The target is YgiN, a quinol monooxygenase from Bacillales. Its binding site spans a helical surface and the neighbouring edge of a β-sheet.

Target sequence: MSKYSLLGKFTVQEGKRDTLTDILLKAAESMMNLDECQIYLVNISEVELNTVYVYEVWRDEEAHQASLTLEATQTLIKRAKPIITGMERICTLKTVGGKGV

Starting binder, 81 residues: NKMKRIKLTKEERKKVQEMLDFAEEVLENGEADDEESADQLFRIAFWLYANFGIPVFGSEDEDDEEAVEKLIELLKELLEQ

Structure prediction before any mutation:
Amino acid sequence: MSKYSLLGKFTVQEGKRDTLTDILLKAAESMMNLDECQIYLVNISEVELNTVYVYEVWRDEEAHQASLTLEATQTLIKRAKPIITGMERICTLKTVGGKGV
Amino acid sequence: NKMKRIKLTKEERKKVQEMLDFAEEVLENGEADDEESADQLFRIAFWLYANFGIPVFGSEDEDDEEAVEKLIELLKELLEQ
């Protein structure tokens, strides 16, 4: 069964990347027991100093949409709001298989 | 415009209408700079980003009222699909 995957890009105020990374990693910890979320990776770049990329793999699109109502997601949103300068979906993907899924 | 390719389910349409009603009330009451209202408006923007990939960018030159007006326009465009 193919999976619903997405790559998001967040930009932050100068000097706030570590703060956003910590917020996102706490959200990832809250998802460790959520079977619907199979991968949640927080990624940084050595050249884009004010960005964080999040790669997610979900059982299906409905599972991802439902996650937006989770307390962990709402806490992430509240904490991230003061420092976020942009949010962009780089791509949405149908994961057809591979190692780690 | 990316909005033209989005088709809402019946449930999504109801939720978008509720979000639009809230955003319009905030603007009408002059509450765009209220902390609770701003938090809820950001949650709406995040939901649009997360569900539909609609980009949300903060502008340092954009005041709170202008941000709410742009959000209202996006929500109205979704309902017109």

The binder's second helix lies across the site, while its short strand pairs with the target's backbone at Thr85 and Met87. Each trial makes swaps in the template, the best binder so far. All structures and outcomes here are computed predictions, untested by experiment.

## Trial 1: D39M

The binder's Asp39, in the second helix, only grazes the target's Lys78 and Lys81. Is D39M bad news for predicted binding?

No, it is very good news, and D39M enters the template. Met39 packs against both lysines, probably because its flexible, nonpolar side chain suits their hydrocarbon stems. The binder's Phe57 loses contact with the target's Gly86.

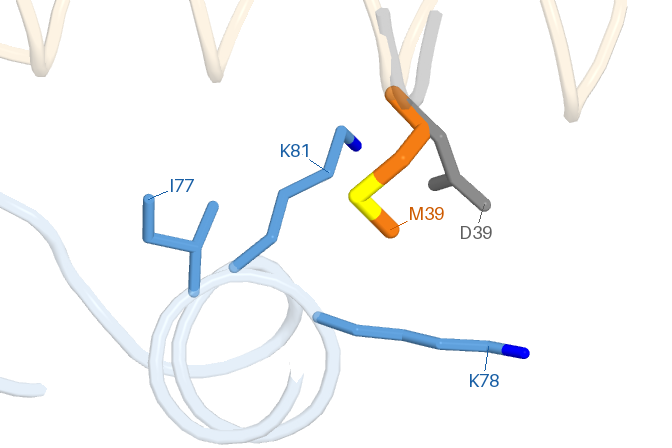
D39M near the target's Ile77, Lys78 and Lys81, with the old side chain gray, the new one orange and target residues blue. Only one of the repeated predictions is pictured each time, with dashes for its possible hydrogen bonds; the text counts only contacts that most of the models share.

## Trial 2: G58I

In the binder's strand, Gly58 makes a backbone hydrogen bond with the target's Thr85. Is there any predicted penalty from G58I?

None; it is a large bonus, and the swap is kept. Ile58 preserves the bond and packs on the target's Ile84 and Thr85, while the binder's Phe57 gains contact with the target's Glu88. Isoleucine likely both favors the strand shape and covers surface that glycine leaves bare.

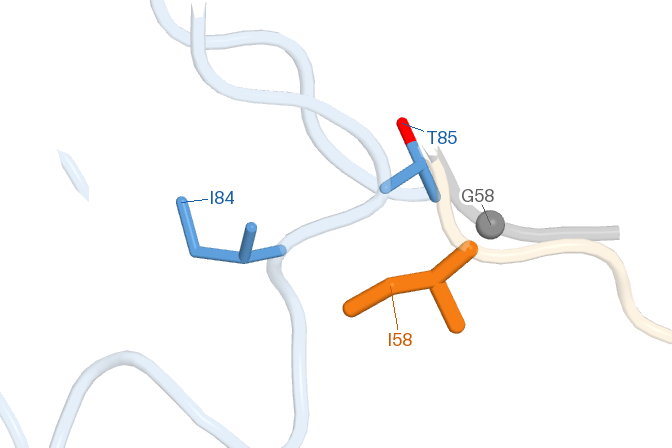
G58I beside the target's Ile84 and Thr85.

## Trial 3: I54V

The binder's loop residue Ile54 has no steady target contact. Is modelled binding better after I54V, or not?

It is worse, so the template stands. Val54 just brushes the target's Met87, and the contacts do not explain the decline.

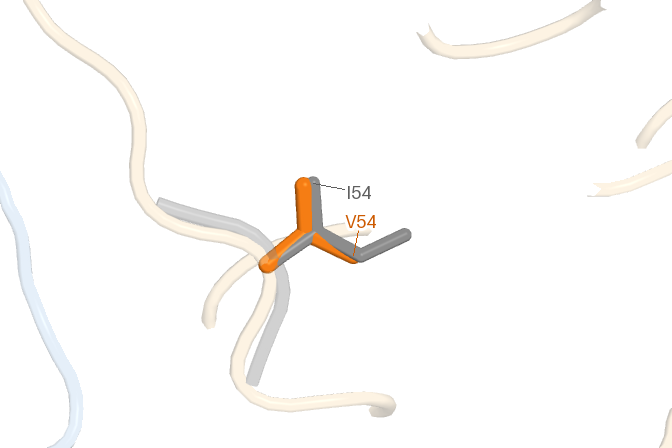
I54V, with no target residue close enough to draw.

## Trial 4: F42P/A50L

In the binder's second helix, Phe42 packs on the target's Ile77, Lys81, Ile84 and Met87. Ala50 rests on the target's Leu68 and hydrogen-bonds through its backbone to Arg89. After F42P/A50L, is the binder expected to attach better?

No, far less well, and no reliable bound arrangement emerges. Proline removes a well-packed ring and may distort the helix, although the two swaps cannot be judged separately.

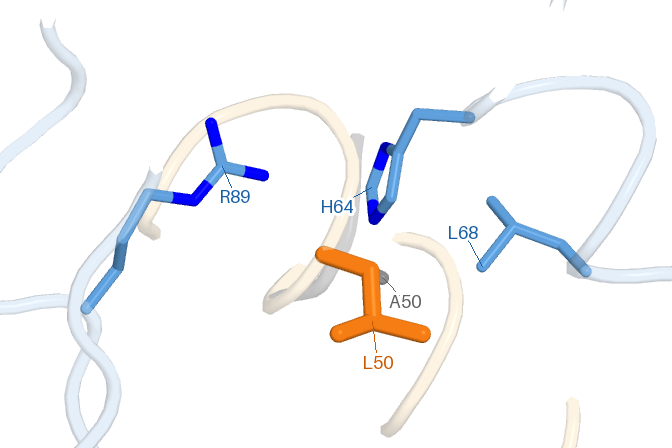
A50L near the target's His64, Leu68 and Arg89.

## Trial 5: Y49F/A50L

The binder's Tyr49 lies against the target's Phe10, Met87, Glu88 and Arg89, with neighbouring Ala50 on Leu68 and Arg89. Is Y49F/A50L a favorable change for predicted binding?

No, it is strongly unfavorable. Both positions keep their partners, but the binder's Asn51 loses its hydrogen bond to the target's Gln65, and Ile58 leaves the target's Ile84. Leucine's bulk may shift the helix, or the tyrosine hydroxyl may matter.

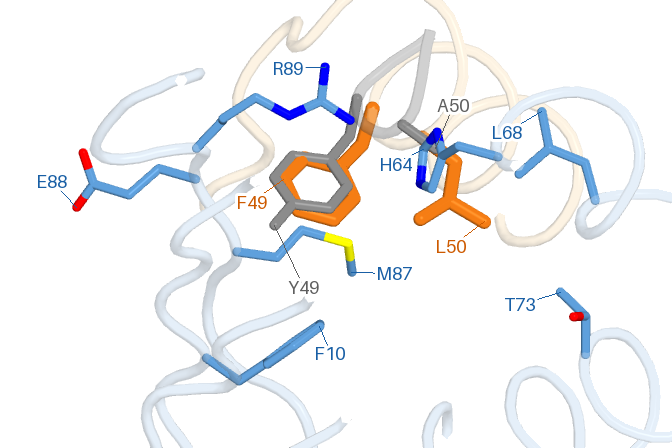
Y49F/A50L among target residues including Phe10, Leu68, Met87 and Arg89.

## Trial 6: A38S

Ala38, in the binder's second helix, lightly touches the target's Lys81. True or false: A38S weakens predicted binding.

False; it barely shifts, and the template is unchanged. Ser38 hydrogen-bonds to that lysine, but such a bond may do little more than replace one with water.

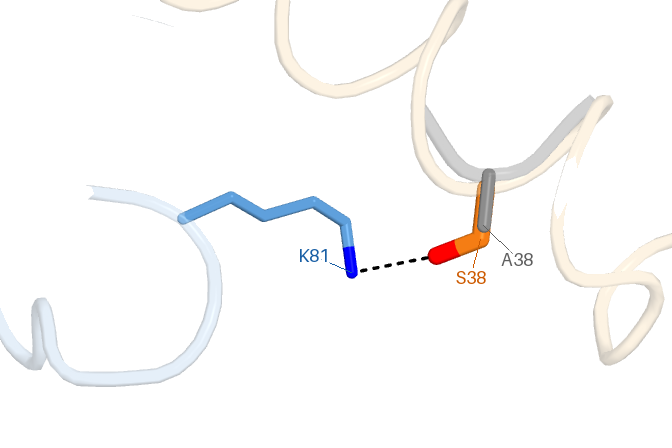
A38S next to the target's Lys81.

## Trial 7: E12K/A50K

Glu12, in the binder's first helix, skims the target's Gln65, and Ala50 contacts the target's Leu68 and Arg89. Does E12K/A50K spell bad news for modelled binding?

Yes, very bad news. Lys12 remains marginal, while Lys50 adds a salt bridge to the target's Glu56 and a hydrogen bond to His64. Burying a long, charged side chain may cost more than these bonds return, though neither swap is tested alone.

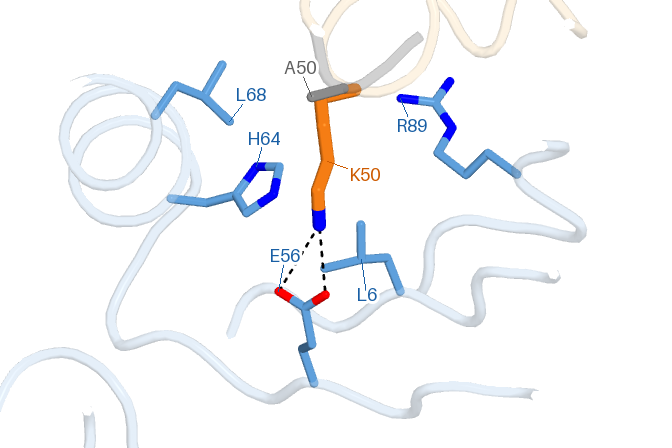
A50K near the target's Glu56, His64, Leu68 and Arg89.

## Trial 8: P55Y/F57H

The binder's Pro55, in the loop before the strand, grazes the target's Met87 and Glu88, and Phe57 packs on that glutamate. Does P55Y/F57H carry a predicted penalty?

Yes, a large one. Tyr55 packs on the target's Glu88, but His57 only brushes Thr85 and Gly86, and the binder's Ile58 loses the target's Ile84. One possibility is that proline's rigidity helps position the strand.

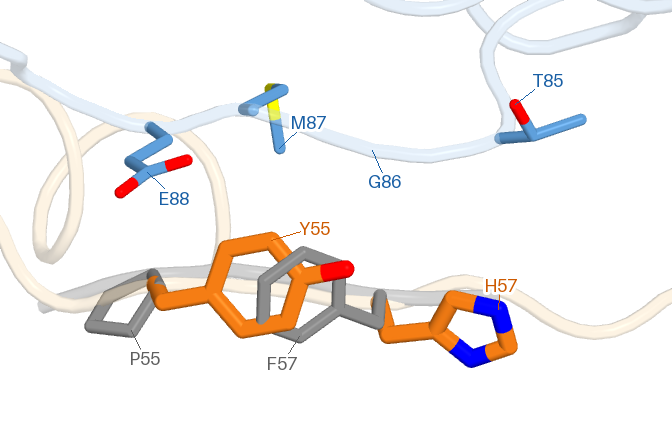
P55Y/F57H along the target's Thr85, Gly86, Met87 and Glu88.

## Trial 9: F42E

The binder's Phe42 sits among the target's Ile77, Lys81, Ile84 and Met87. Does computed binding improve with F42E, or not?

It gets far worse, and the binder has no dependable placement. Despite the nearby lysine, this patch is mostly nonpolar and probably resists burying a carboxylate.

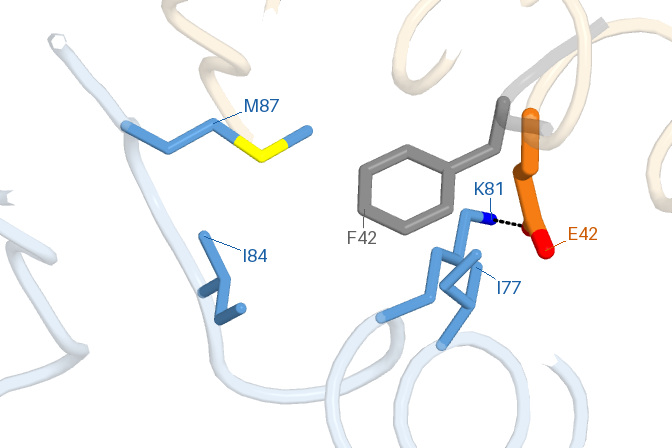
F42E facing the target's Ile77, Lys81, Ile84 and Met87.

## Trial 10: V56L/F57Y

In the binder's strand, Val56 packs on the target's Met87 and pairs with its backbone, while Phe57 rests on Glu88. Is the binder predicted to attach better after V56L/F57Y?

No, about as before, so neither swap is kept. Leu56 retains valine's contacts and Tyr57 hydrogen-bonds to the target's Glu88, while the binder's Ile58 loses the target's Ile84. These changes may cancel, or each may matter little.

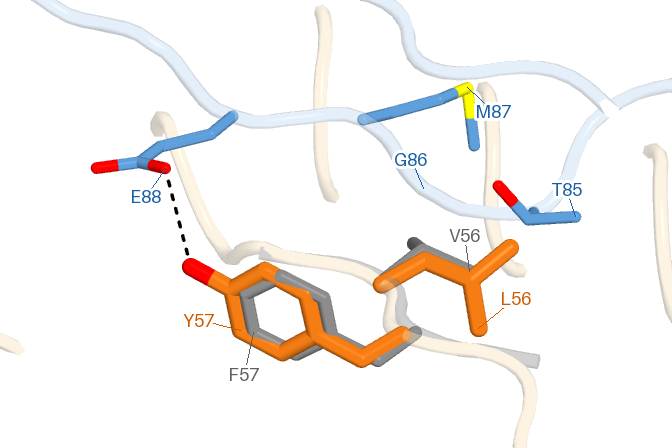
V56L/F57Y beside the target's Thr85, Gly86, Met87 and Glu88.

## Trial 11: P55I

The binder's Pro55 makes only glancing contact with the target's Met87 and Glu88. Is P55I favorable for modelled binding?

No, it is highly unfavorable. Ile55 packs on the target's Glu88, but the binder's Phe57 and Ile58 lose their packing on the target's Glu88 and Ile84, respectively. As in trial 8, removing proline may unsettle the strand.

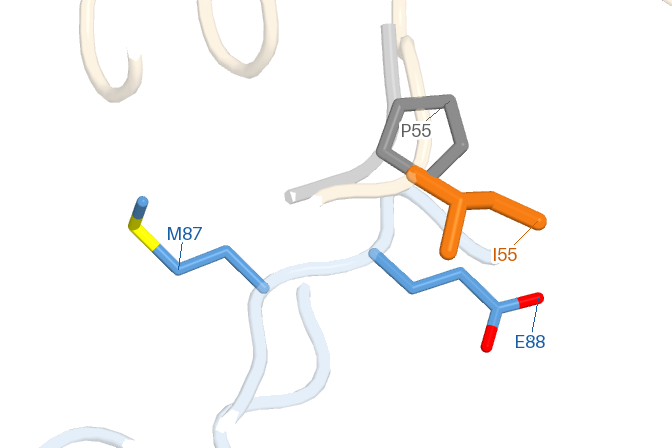
P55I near the target's Met87 and Glu88.

## Trial 12: F46M

Phe46, in the binder's second helix, packs on the target's Ile77 and Met87. True or false: F46M makes a weaker predicted binder.

True, and the swap is dropped. Met46 touches the same residues, but its thin, flexible chain probably fills the space less well than an aromatic ring.

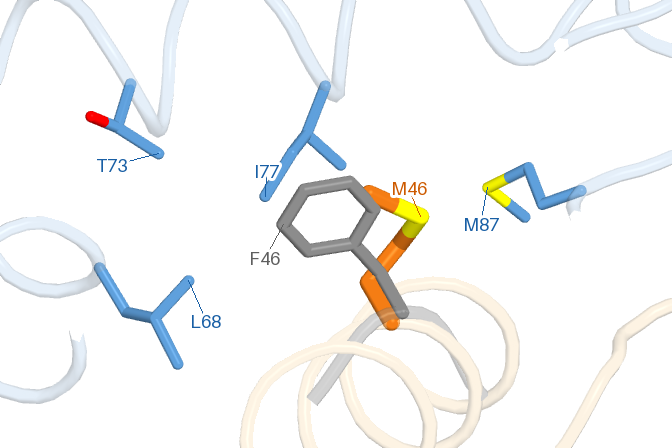
F46M among the target's Leu68, Thr73, Ile77 and Met87.

## Trial 13: G53L

The binder's Gly53, in the loop after the second helix, just reaches the target's Arg89. Is G53L bad news for expected binding?

Yes, very much so. Leu53 packs on the target's Arg89 and Cys91, and other contacts appear, yet the binder's Phe57 and Ile58 lose the target's Glu88 and Ile84. The turn may need a backbone shape that glycine adopts most easily.

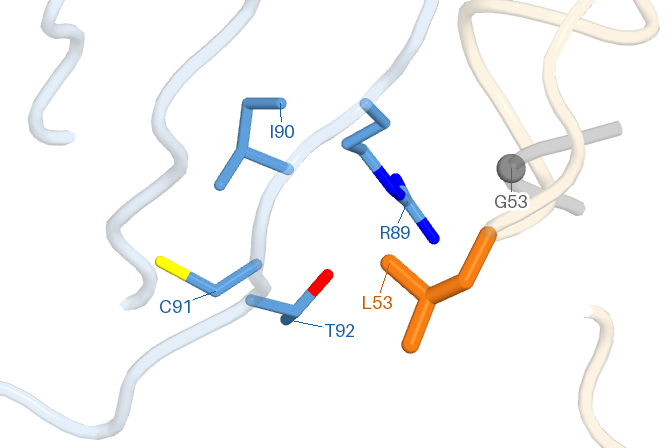
G53L beside the target's Arg89, Ile90, Cys91 and Thr92.

## Trial 14: F46W/V56I

The binder's Phe46 contacts the target's Ile77 and Met87, and Val56 both packs and pairs with that methionine. Is there a predicted cost to F46W/V56I?

None; it is a bonus, and both swaps join the template. Trp46 also reaches the target's Phe10 and Leu76, while Ile56 keeps valine's contacts. The larger ring plausibly fills the hydrophobic pocket better, but the gain belongs to the pair.

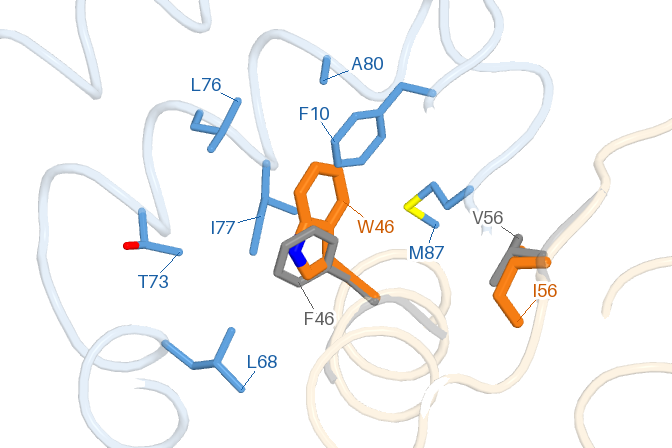
F46W/V56I with target residues including Phe10, Leu76, Ile77 and Met87.

## Trial 15: F57S

The binder's Phe57 lies on the target's Glu88. Is predicted binding better after F57S, or not?

It is essentially unchanged, and the template stays. Ser57 merely skims the target's Thr85 and Gly86, suggesting that the ring contributes little.

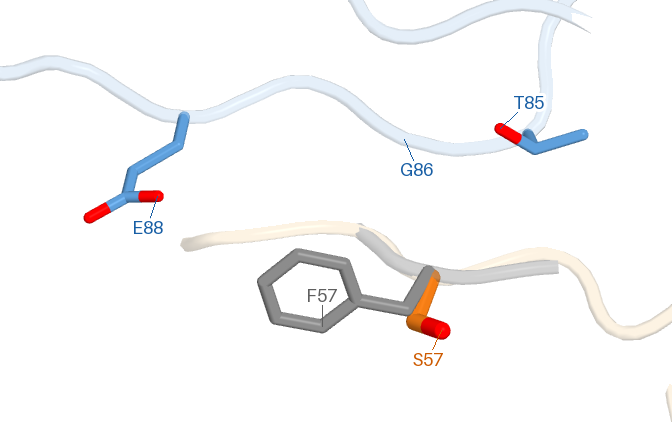
F57S near the target's Thr85, Gly86 and Glu88.

## Trial 16: E12Q/Y49R

The binder's Glu12 grazes the target's Gln65, and Tyr49 packs on the target's Phe10, Met87, Glu88 and Arg89. Should the binder attach better in the model after E12Q/Y49R?

No, it attaches far less well. Gln12 has no steady contact, Arg49 loses the target's Arg89, and the binder's Trp47 leaves the target's Leu68. Repulsion between the arginines is a plausible cause, though the swaps are not separated.

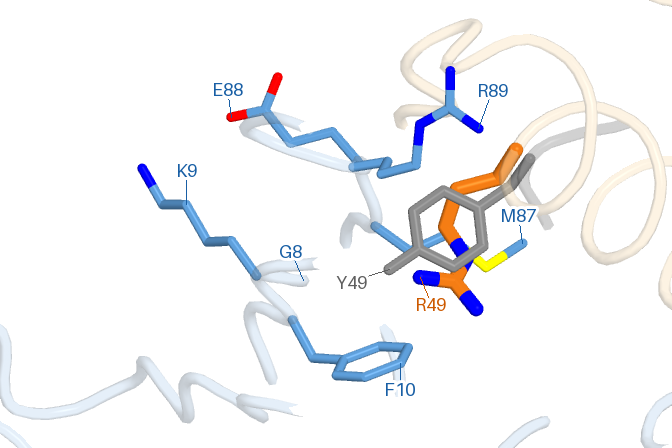
Y49R among target residues including Phe10, Met87, Glu88 and Arg89.

## Trial 17: F42A

The ring of the binder's Phe42 meets the target's Ile77, Lys81, Ile84 and Met87. Does F42A favor predicted binding?

No, it is very unfavorable. Ala42 reaches only the target's Lys81, and the binder's Ile58 loses the target's Ile84. Alanine is uncharged and suits helices, so the likely problem is lost hydrophobic bulk, which glutamate and proline also fail to supply.

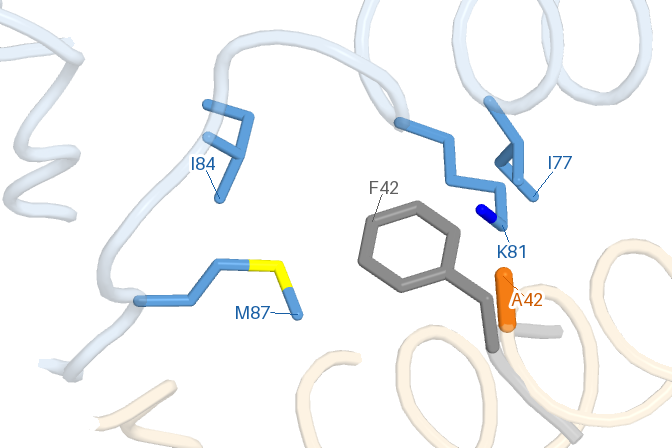
F42A opposite the target's Ile77, Lys81, Ile84 and Met87.

## Trial 18: N51A/I54V

In the current template, Asn51 of the second helix brushes the target's Gln65 and Leu68, and loop residue Ile54 grazes the target's Met87. True or false: N51A/I54V weakens computed binding.

False; it hardly moves, and the swaps are not kept. Both new residues make the same faint contacts. These do not explain why I54V alone fares worse on the earlier template.

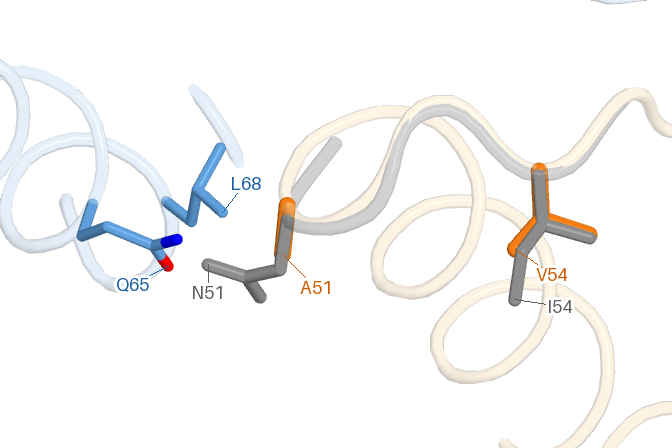
N51A/I54V, with the target's Gln65 and Leu68.

## What the target wants

The best design comes from trial 14. It carries D39M/F46W/V56I/G58I and is predicted to bind far better than the start, with a confidently modelled interface.

Final binder: NKMKRIKLTKEERKKVQEMLDFAEEVLENGEADDEESAMQLFRIAWWLYANFGIPIFISEDEDDEEAVEKLIELLKELLEQ

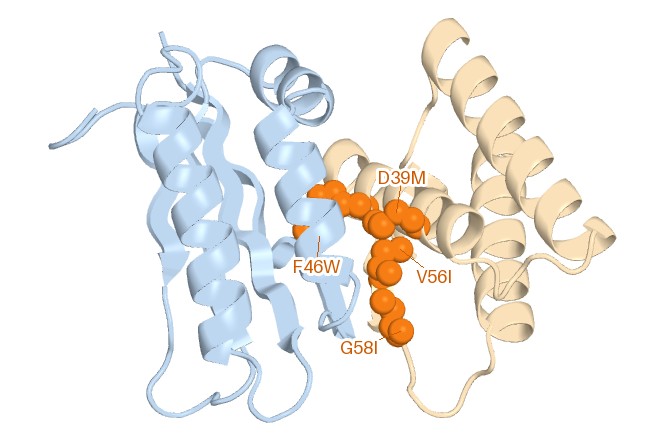
The final complex, with the target pale blue, the binder pale orange and side chains that differ from the start as orange spheres.

The predictions favor hydrophobic coverage from the binder's second helix: methionine at 39 against the target's Lys78 and Lys81, phenylalanine at 42 on the patch around Ile77 and Ile84, and a large aromatic at 46 reaching toward Phe10 and Leu76. The binder's Tyr49 and small Ala50 appear worth retaining, although they are only changed alongside other swaps.

In the binder's strand, the predictions favor backbone pairing with the target's Met87 and Thr85, using a branched nonpolar residue at 56 and isoleucine at 58. Position 57 is tolerant. They disfavor shrinking or charging the binder's Phe42, putting methionine at 46, or replacing Gly53 or Pro55 in the loop. Added polar bonds bring no predicted gain in these trials.